This lesson concerns the ribonuclease P protein component from Gammaproteobacteria, or possibly one domain of it.

Target sequence: MRNPKKKNPNLTKLFSCKSFRVLKKDNGDGFEVSISKKYFKLAVDRNKIKRRIKEIIRKNGYSDFLSNGFVFSVFRPFAELSYENANKEIQEAIEEIKKIS

Starting nanobody, numbered sequentially along the chain: QVKLQESGGGLVQPGGSLRLSCASSVPISSFDLMGWYRQAPGKQRELVAGIYRSGLIGYADSVKGRFTISRDDAKNTVFLQMNSLTTEDTAVYYCNARDFLDGSMENYWGQGTQVTVSS

Every structure here is a computer model, and every binding effect was predicted by scoring such modelled interfaces; nothing was measured.

The starting design is the first reference, meaning the best design so far. The edit Asp102Gly, in CDR3, yields a binder that, compared to the reference, is predicted to grip the target less firmly. Asp102 forms a salt bridge with the target's Arg21, and glycine, with no side chain, only grazes that arginine. The backbone hydrogen bonds from the binder's Leu101 and Ser104 to the target's Ser16 disappear too, as does the one from Leu101 to Arg21. A new salt bridge between the binder's Asp32 and the target's Lys13 does not make up the difference. The likely reason is the lost negative charge opposite Arg21. The reference stays as it was.

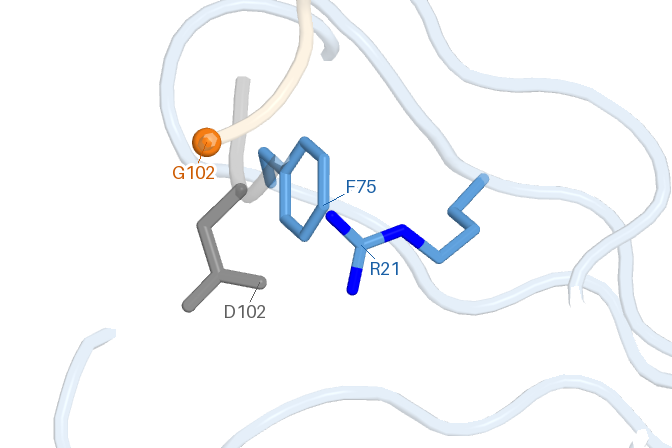
Close-up of Asp102Gly, with the old side chain in gray, the new one in orange and the target's Arg21 and Phe75 in blue. The close-ups each come from a single predicted structure, whose polar contacts are dashed; a bond that most other predictions lack is treated as absent in the text.

The next variant has two edits, Gly50Ala in CDR2 and Gly103Leu in CDR3. Relative to the reference, the pair is not predicted to alter the association with the target appreciably. Gly50 makes only slight contact with the target's Ile100, while Ala50 rests firmly against it. Gly103 skims Ser16, Cys17, Lys18 and Phe75; Leu103 settles against Phe75 and Pro77. Both edits add nonpolar contact, yet the computed binding hardly moves, and the contacts do not say why. Neither edit is kept.

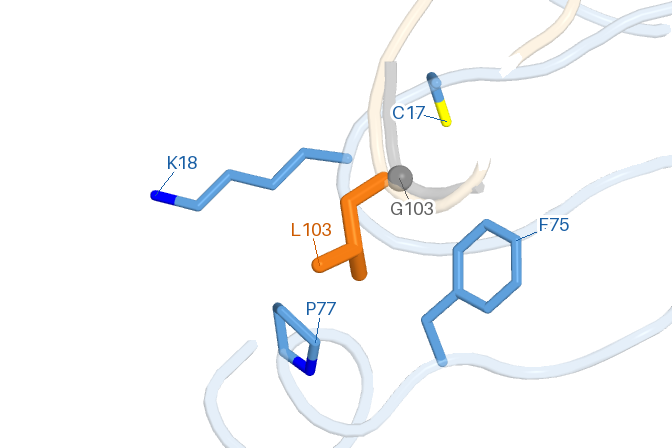
Close-up of Gly103Leu, with the target's Cys17, Lys18, Phe75 and Pro77.

Now take Arg53Leu in CDR2 together with Arg98Thr in CDR3. Basically, this pair pushes predicted binding sharply downward. In the reference, Arg53 lies against the target's Lys5, and Arg98 forms a salt bridge with Glu96 on a target helix. Threonine is uncharged and cannot keep that salt bridge, which may contribute. The variant's model is too uncertain to give contacts, though, so the loss cannot be assigned to either edit. Both are dropped.

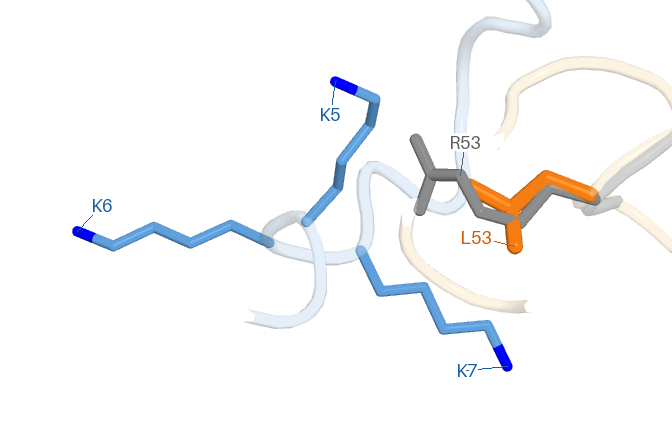
Close-up of Arg53Leu, with the variant laid onto the earlier design's pose and the target's Lys5, Lys6 and Lys7 drawn.

Next come Ser54Gly in CDR2 and Met105Gln in CDR3. What happens to binding with this pair is that it is predicted to go up. Ser54 hydrogen-bonds to the target's Thr12, and Gly54 gives that up, keeping only slight contact. Met105 had little to do with Ser16, whereas the side chain of Gln105 hydrogen-bonds to Ser16's backbone. Gly103 also gains a backbone-to-backbone hydrogen bond with Lys18. Glutamine's polar side chain plausibly suits exposed backbone better than methionine's, but the two edits were not tested apart. Both are carried forward, and this variant is the new reference.

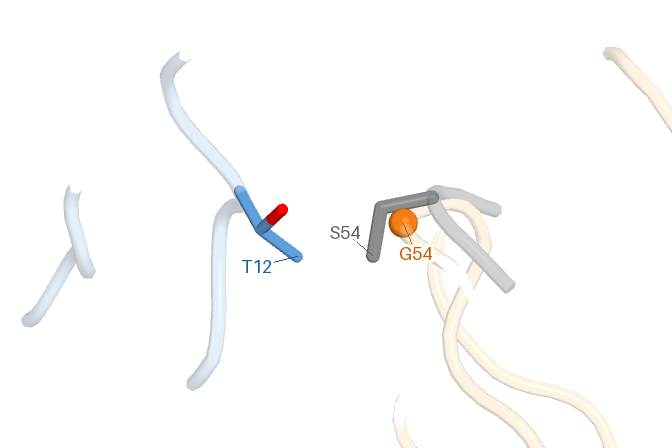
Close-up of Ser54Gly, with the target's Thr12.

Asp99Glu, in CDR3, yields a binder that, compared to the reference, is predicted to grip the target about as firmly. Asp99 makes a salt bridge with the target's Arg2. Glu99 carries the same charge on a longer side chain but holds no lasting contact, and the binder's Phe31 also comes away from Arg2. Since so much contact with Arg2 can go at so little predicted cost, that salt bridge probably contributes little. The reference keeps Asp99.

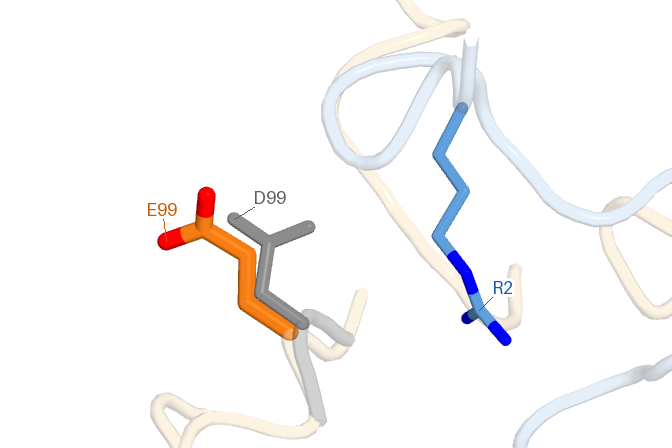
Close-up of Asp99Glu, with the target's Arg2.

The next variant pairs Asp32Thr in CDR1 with Ile57Thr in CDR2. Relative to the reference, it is predicted to have a far weaker association with the target. Asp32 sits against the target's Lys13, while Ile57 has only a light touch on Ile100. Threonine at 32 removes a negative charge facing a lysine, a plausible source of trouble. The model does not settle on a dependable arrangement, however, and Ile57Thr may share the blame. Neither edit is kept.

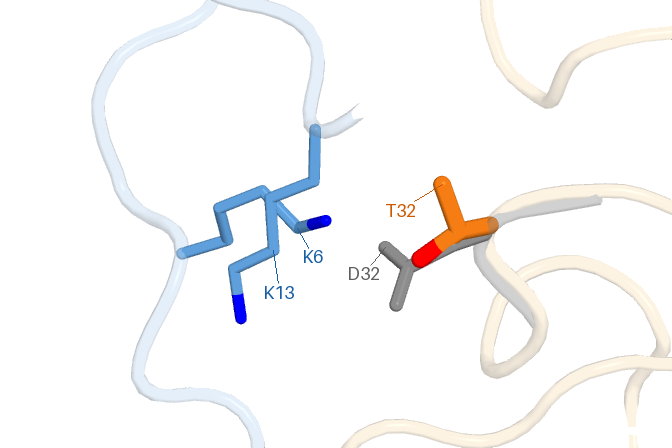
Close-up of Asp32Thr, with the variant laid onto the earlier design's pose and the target's Lys6 and Lys13 drawn.

Three edits come together here: Gly54Leu in CDR2, with Phe100Val and Gly103Glu in CDR3. Basically, they push predicted binding steeply downward. Phe100 is the broadest contact of the three, lying across Lys13, Leu14, Phe15 and Ser16 of the target while its backbone hydrogen-bonds to Lys13. Gly103 has its backbone bond with Lys18, and Gly54 merely brushes Thr12. Valine is smaller than phenylalanine and has no ring, so it may cover this surface poorly. With no reliable model of the variant, the three effects remain tangled, and the reference stands.

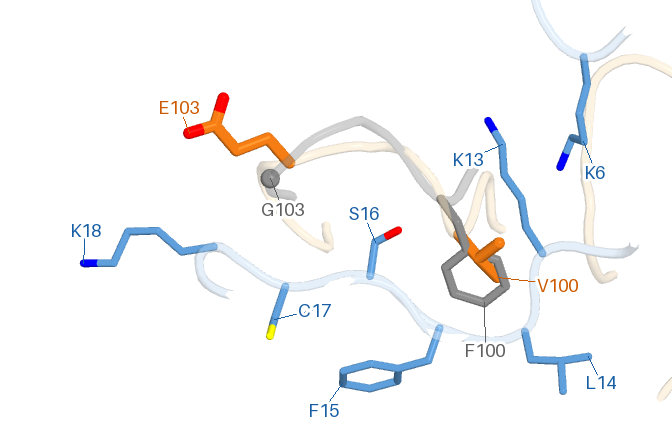
Close-up of Phe100Val and Gly103Glu, with the variant laid onto the earlier design's pose and target residues including Lys13, Leu14, Phe15, Ser16 and Lys18 drawn.

Consider Val26Met in CDR1 with Tyr108Ile in CDR3. What happens to binding with this pair is that it is predicted to go down, and by a lot. Val26 rests on the target's Arg2, and Tyr108 only just reaches the same residue. Those modest contacts do not explain so large a drop, and the variant's own placement is too unsure to help. Both edits are set aside.

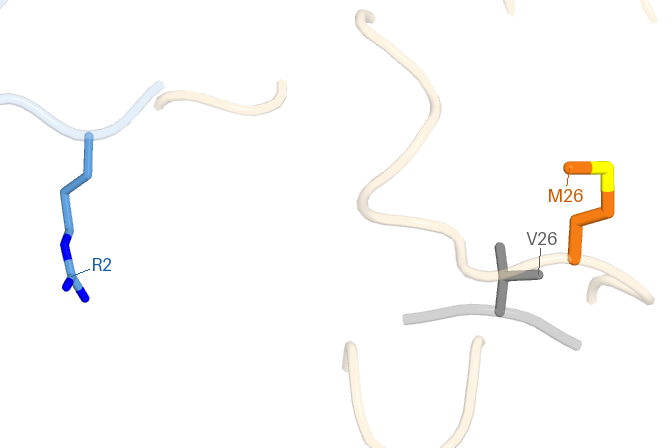
Close-up of Val26Met, with the target's Arg2.

Another triple follows: Asp32Tyr in CDR1, with Phe100Asn and Glu106Phe in CDR3. It yields a binder that, compared to the reference, is predicted to grip the target far less firmly. Asp32 and Phe100 both meet Lys13, and Phe100 also covers Leu14, Phe15 and Ser16. Glu106 has no lasting contact to lose. Asparagine replaces a large nonpolar ring with a small polar group, a poor match for Leu14 and Phe15, and that may matter here. The model offers no trustworthy pose to confirm it, and the edits cannot be separated. None is carried forward.

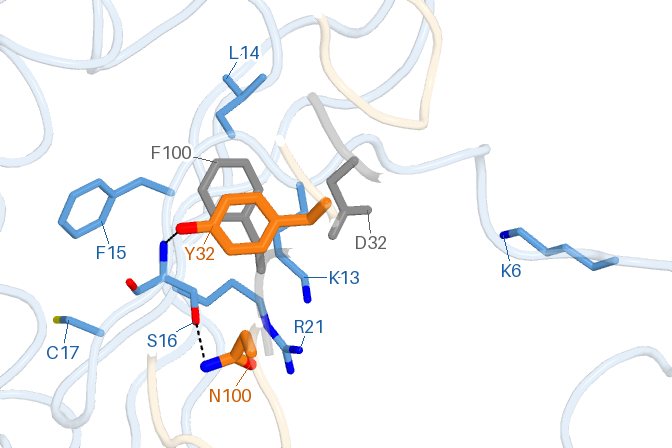
Close-up of Phe100Asn and Asp32Tyr, with target residues including Lys13, Leu14, Phe15 and Ser16.

The next variant has one edit, Phe100Tyr, in CDR3. Relative to the reference, it is predicted to weaken the association with the target severely. Tyrosine keeps the aromatic ring and adds only a hydroxyl group, yet the model no longer finds a convincing placement. Because nothing else changed, this loss belongs to position 100. The inference is that the surface around Leu14 and Phe15 has no good place for the extra polar group. Phe100 stays.

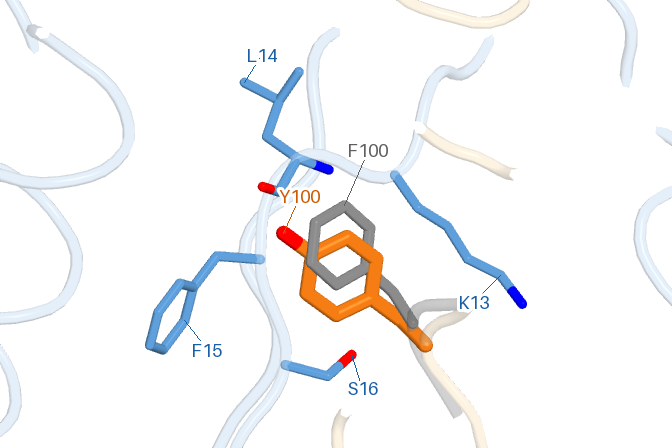
Close-up of Phe100Tyr, with the variant laid onto the earlier design's pose and the target's Lys13, Leu14, Phe15 and Ser16 drawn.

Position 102 returns with Asp102Glu. Basically, this edit pushes predicted binding upward. Asp102 has its salt bridge with the target's Arg21; Glu102 leaves that and lies against Phe75 instead. Elsewhere, the salt bridge between the binder's Arg98 and the target's Glu96 is lost, and so is Gly103's backbone bond with Lys18. On a simple tally this looks like a loss, so the contacts do not explain the gain. Glutamate does keep the negative charge that glycine removed, and its longer side chain may help it reach Phe75. Glu102 is carried forward in a new reference.

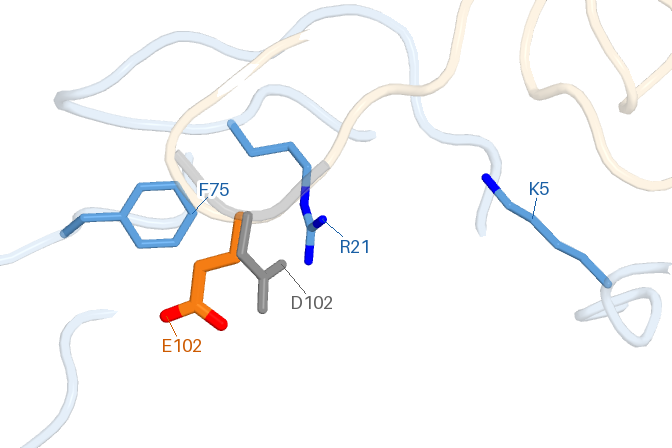
Close-up of Asp102Glu, with the target's Lys5, Arg21 and Phe75.

Ser29Tyr in CDR1 is now combined with Ser104Gly in CDR3. What happens to binding with this pair is that it is predicted to go down, a large drop. Ser29 lightly touches the target's Pro4 and Lys5, and Tyr29 has no stable contact. Gly104 keeps the backbone hydrogen bond to Ser16 and even adds a backbone-to-backbone one with Cys17. The visible contacts therefore do not account for the result, and a count of hydrogen bonds would mislead. Neither edit is kept.

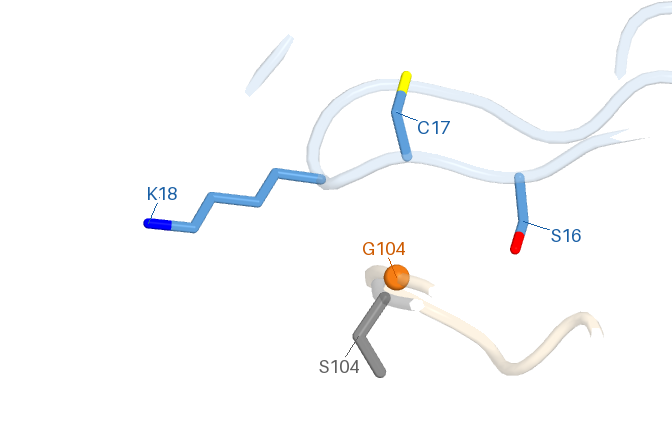
Close-up of Ser104Gly, with the target's Ser16, Cys17 and Lys18.

This variant has three edits: Arg53Ser in CDR2, with Asp99Val and Leu101Pro in CDR3. It yields a binder that, compared to the reference, is predicted to grip the target more firmly. Arg53 lies against Lys5, while Ser53 just meets Thr12. Asp99 has salt bridges with Arg2 and Lys5, and Val99 trades them for a faint contact with Ser16. Pro101 keeps the backbone hydrogen bond to Ser16 that Leu101 made. Proline is more rigid than leucine and might steady the loop, but that is only a guess, and no single edit can claim the gain. All three are carried forward, making a new reference.

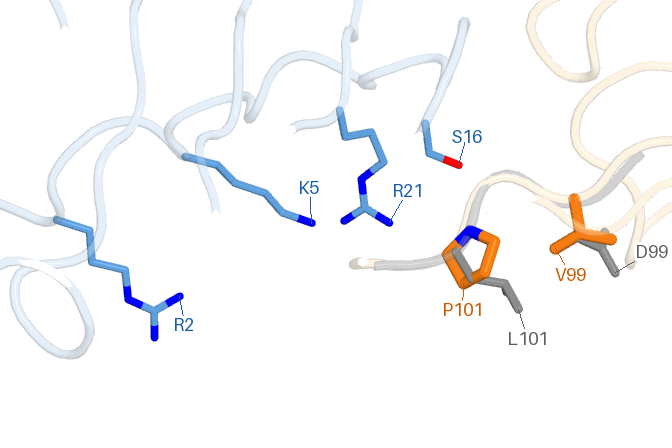
Close-up of Leu101Pro and Asp99Val, with the target's Arg2, Lys5, Ser16 and Arg21.

The edits now are Leu33Gln in CDR1, with Pro101Ala and Ser104Asp in CDR3. Relative to the reference, the trio is predicted to weaken the association with the target greatly. Leu33 presses on the target's Ile100, a contact between two nonpolar side chains, and polar glutamine is a poorer partner for it. Pro101 and Ser104 each have a backbone hydrogen bond to Ser16. The model gives no firm pose, so the fate of these contacts is unknown and the fault could lie with any of the three. The reference is unchanged.

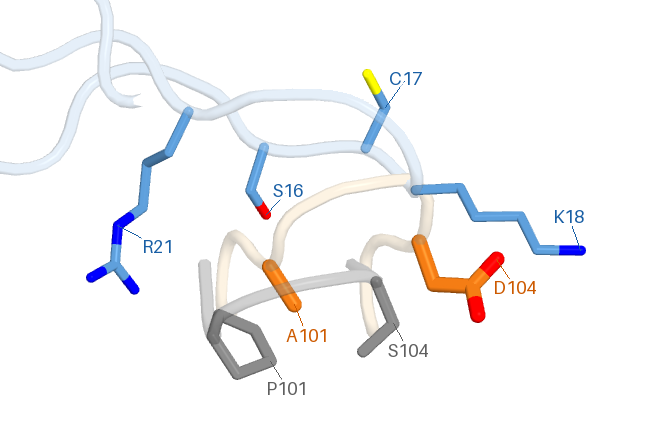
Close-up of Ser104Asp and Pro101Ala, with the variant laid onto the earlier design's pose and the target's Ser16, Cys17, Lys18 and Arg21 drawn.

Asp32Gly, in CDR1, is tried alone. Basically, it pushes predicted binding far downward. Asp32 sits against the target's Lys13, and glycine leaves nothing to meet that lysine; the modelled complex loses its well-defined arrangement. The probable reason is the loss of a negative charge beside a positive one. As a lone edit, it shows that position 32 matters in its own right. Asp32 stays.

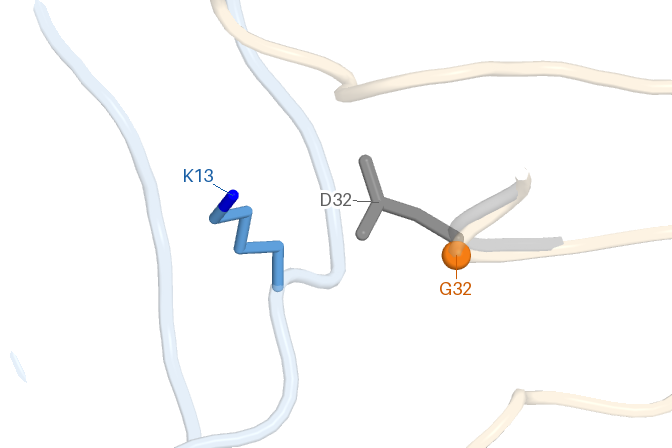
Close-up of Asp32Gly, with the variant laid onto the earlier design's pose and the target's Lys13 drawn.

Next, Asp32Arg in CDR1 is joined by Glu102Gln in CDR3. What happens to binding with this pair is that it is predicted to go down, again by a wide margin. Arginine at 32 would set a positive charge near Lys13, where like charges repel, and this is a likely part of the problem. In the reference, Glu102 hydrogen-bonds to the target's Tyr39 and packs against Phe75. What Gln102 does by itself stays unknown, since the model is unsure and the edits came together. Neither is kept.

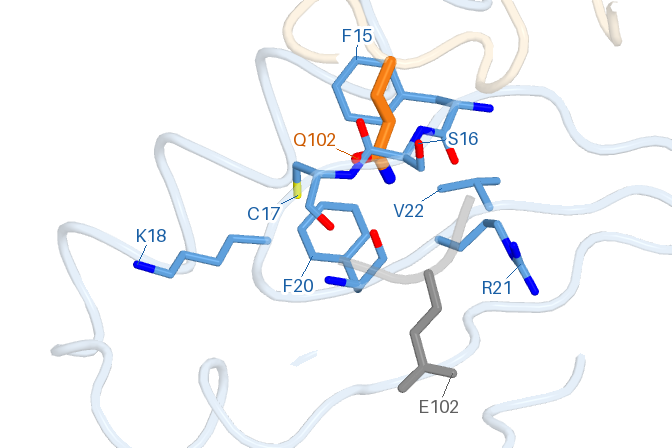
Close-up of Glu102Gln, with the variant laid onto the earlier design's pose and target residues including Ser16, Lys18 and Arg21 drawn.

The next three edits are Leu33Phe in CDR1, Tyr52Phe in CDR2 and Arg98Leu in CDR3. They yield a binder that, compared to the reference, is predicted to grip the target far less firmly. Phe33 merely grazes Ile100, where Leu33 sat snugly. Tyr52 packs on Thr12, Leu14 and Ile100, and its side chain hydrogen-bonds to Leu14's backbone; phenylalanine has no hydroxyl to make that bond, and it loses Thr12 as well. Arg98 had only a slight contact with Glu96, and Leu98 has none that lasts. The whole binder also shifts, and Gln105 loses its bond to Ser16, so the damage cannot be divided among the edits. All three are dropped.

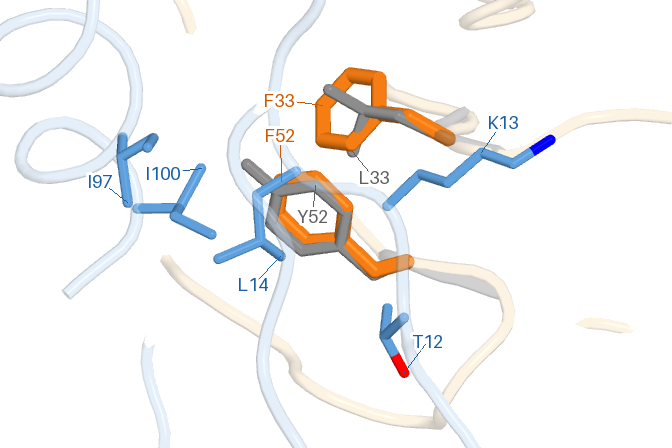
Close-up of Tyr52Phe and Leu33Phe, with the target's Thr12, Lys13, Leu14, Ile97 and Ile100.

Leu56Val and Gly58Ser, both in CDR2, come with Ser104Val in CDR3. Relative to the reference, this variant is predicted to have a much weaker association with the target. Leu56 has no lasting contact, Gly58 lightly touches Ile100, and Ser104 has its backbone hydrogen bond to Ser16. These contacts give no clear reason for so large a loss, and the model supplies no dependable pose. The reference keeps all three original residues.

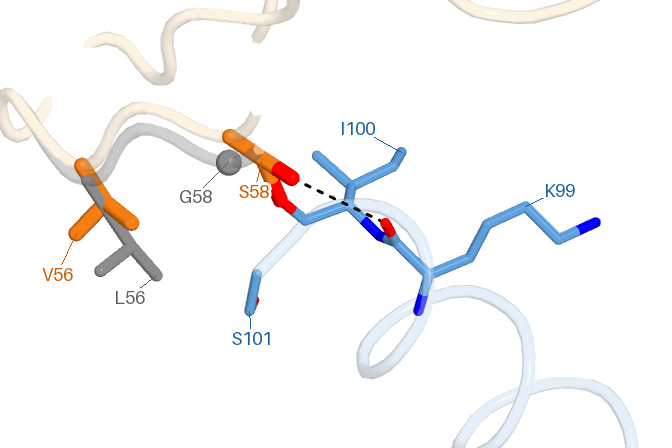
Close-up of Gly58Ser and Leu56Val, with the target's Lys99, Ile100 and Ser101.

Gly103Thr, in CDR3, stands alone. Basically, it pushes predicted binding far downward. Gly103 only skims Cys17, Lys18 and Phe75, whereas Thr103 packs on Phe75 and gains a backbone-to-backbone hydrogen bond with Lys18. The contacts improve while the prediction collapses, so they do not explain the result. Perhaps the loop pays a price for a bulkier residue here, though the model does not show one. Gly103 stays.

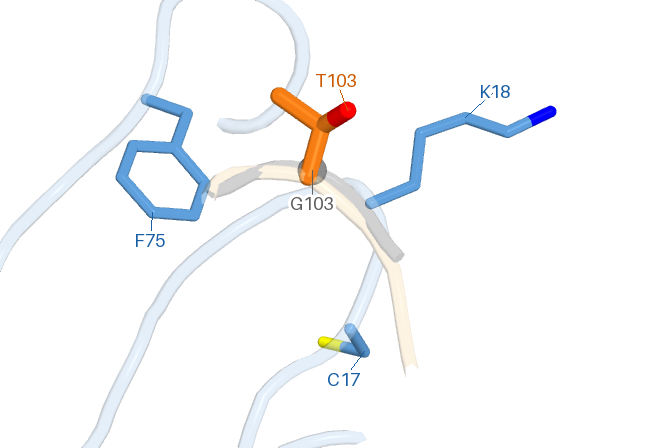
Close-up of Gly103Thr, with the target's Cys17, Lys18 and Phe75.

The best design overall is therefore the reference that came out of Arg53Ser, Asp99Val and Leu101Pro. It also carries Ser54Gly, Met105Gln and Asp102Glu, and it is predicted to bind far better than the starting nanobody.

Final sequence: QVKLQESGGGLVQPGGSLRLSCASSVPISSFDLMGWYRQAPGKQRELVAGIYSGGLIGYADSVKGRFTISRDDAKNTVFLQMNSLTTEDTAVYYCNARVFPEGSQENYWGQGTQVTVSS

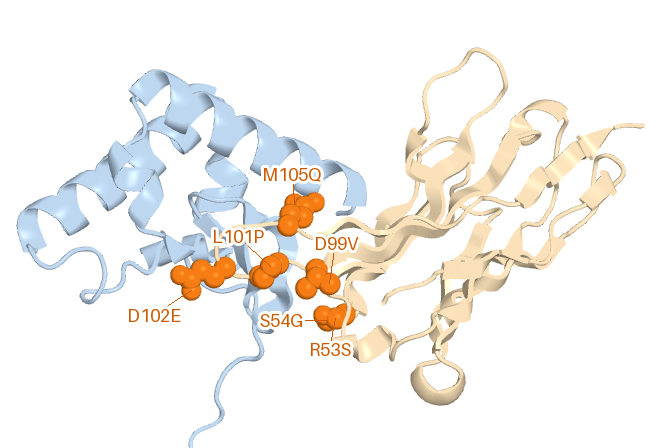
The whole final complex, with the target in pale blue, the binder in pale orange and the side chains that differ from the start as orange spheres.

What does this target want from a binder? The predictions favor a large, purely nonpolar aromatic at position 100, lying over Lys13, Leu14, Phe15 and Ser16. Tyrosine alone fails there, and valine and asparagine fail in company. They also favor an acid at position 32, facing Lys13: glycine alone fails, as do the combinations that bring in threonine, tyrosine or arginine.

At position 102 the predictions favor glutamate, which reaches Tyr39 and Phe75, over aspartate, and aspartate over glycine. Glutamine there remains unresolved. Position 103 is best left as glycine. Threonine alone is costly, although leucine, paired with Gly50Ala in the starting design, was about neutral.

Other positions call for more caution, because their edits came in groups. Leu33 and Tyr52 offer nonpolar contact to Ile100, and Tyr52 adds a hydrogen bond to Leu14; the variants that changed them did badly. Every variant that altered Ser104 also did badly, even one that kept its bond to Ser16. Gln105 offers a polar side chain to Ser16's backbone, and it arrived in a winning pair. Pro101 keeps a backbone bond to the same serine and arrived in a winning trio.

The salt bridges at the edge seem less important. Asp99 can lose its link to Arg2 at little predicted cost, and the bridge between Arg98 and Glu96 vanished in a variant that improved. The things to avoid, then, are removing the acid at 32, adding polarity to or shrinking the ring at 100, and judging an edit by its number of contacts alone.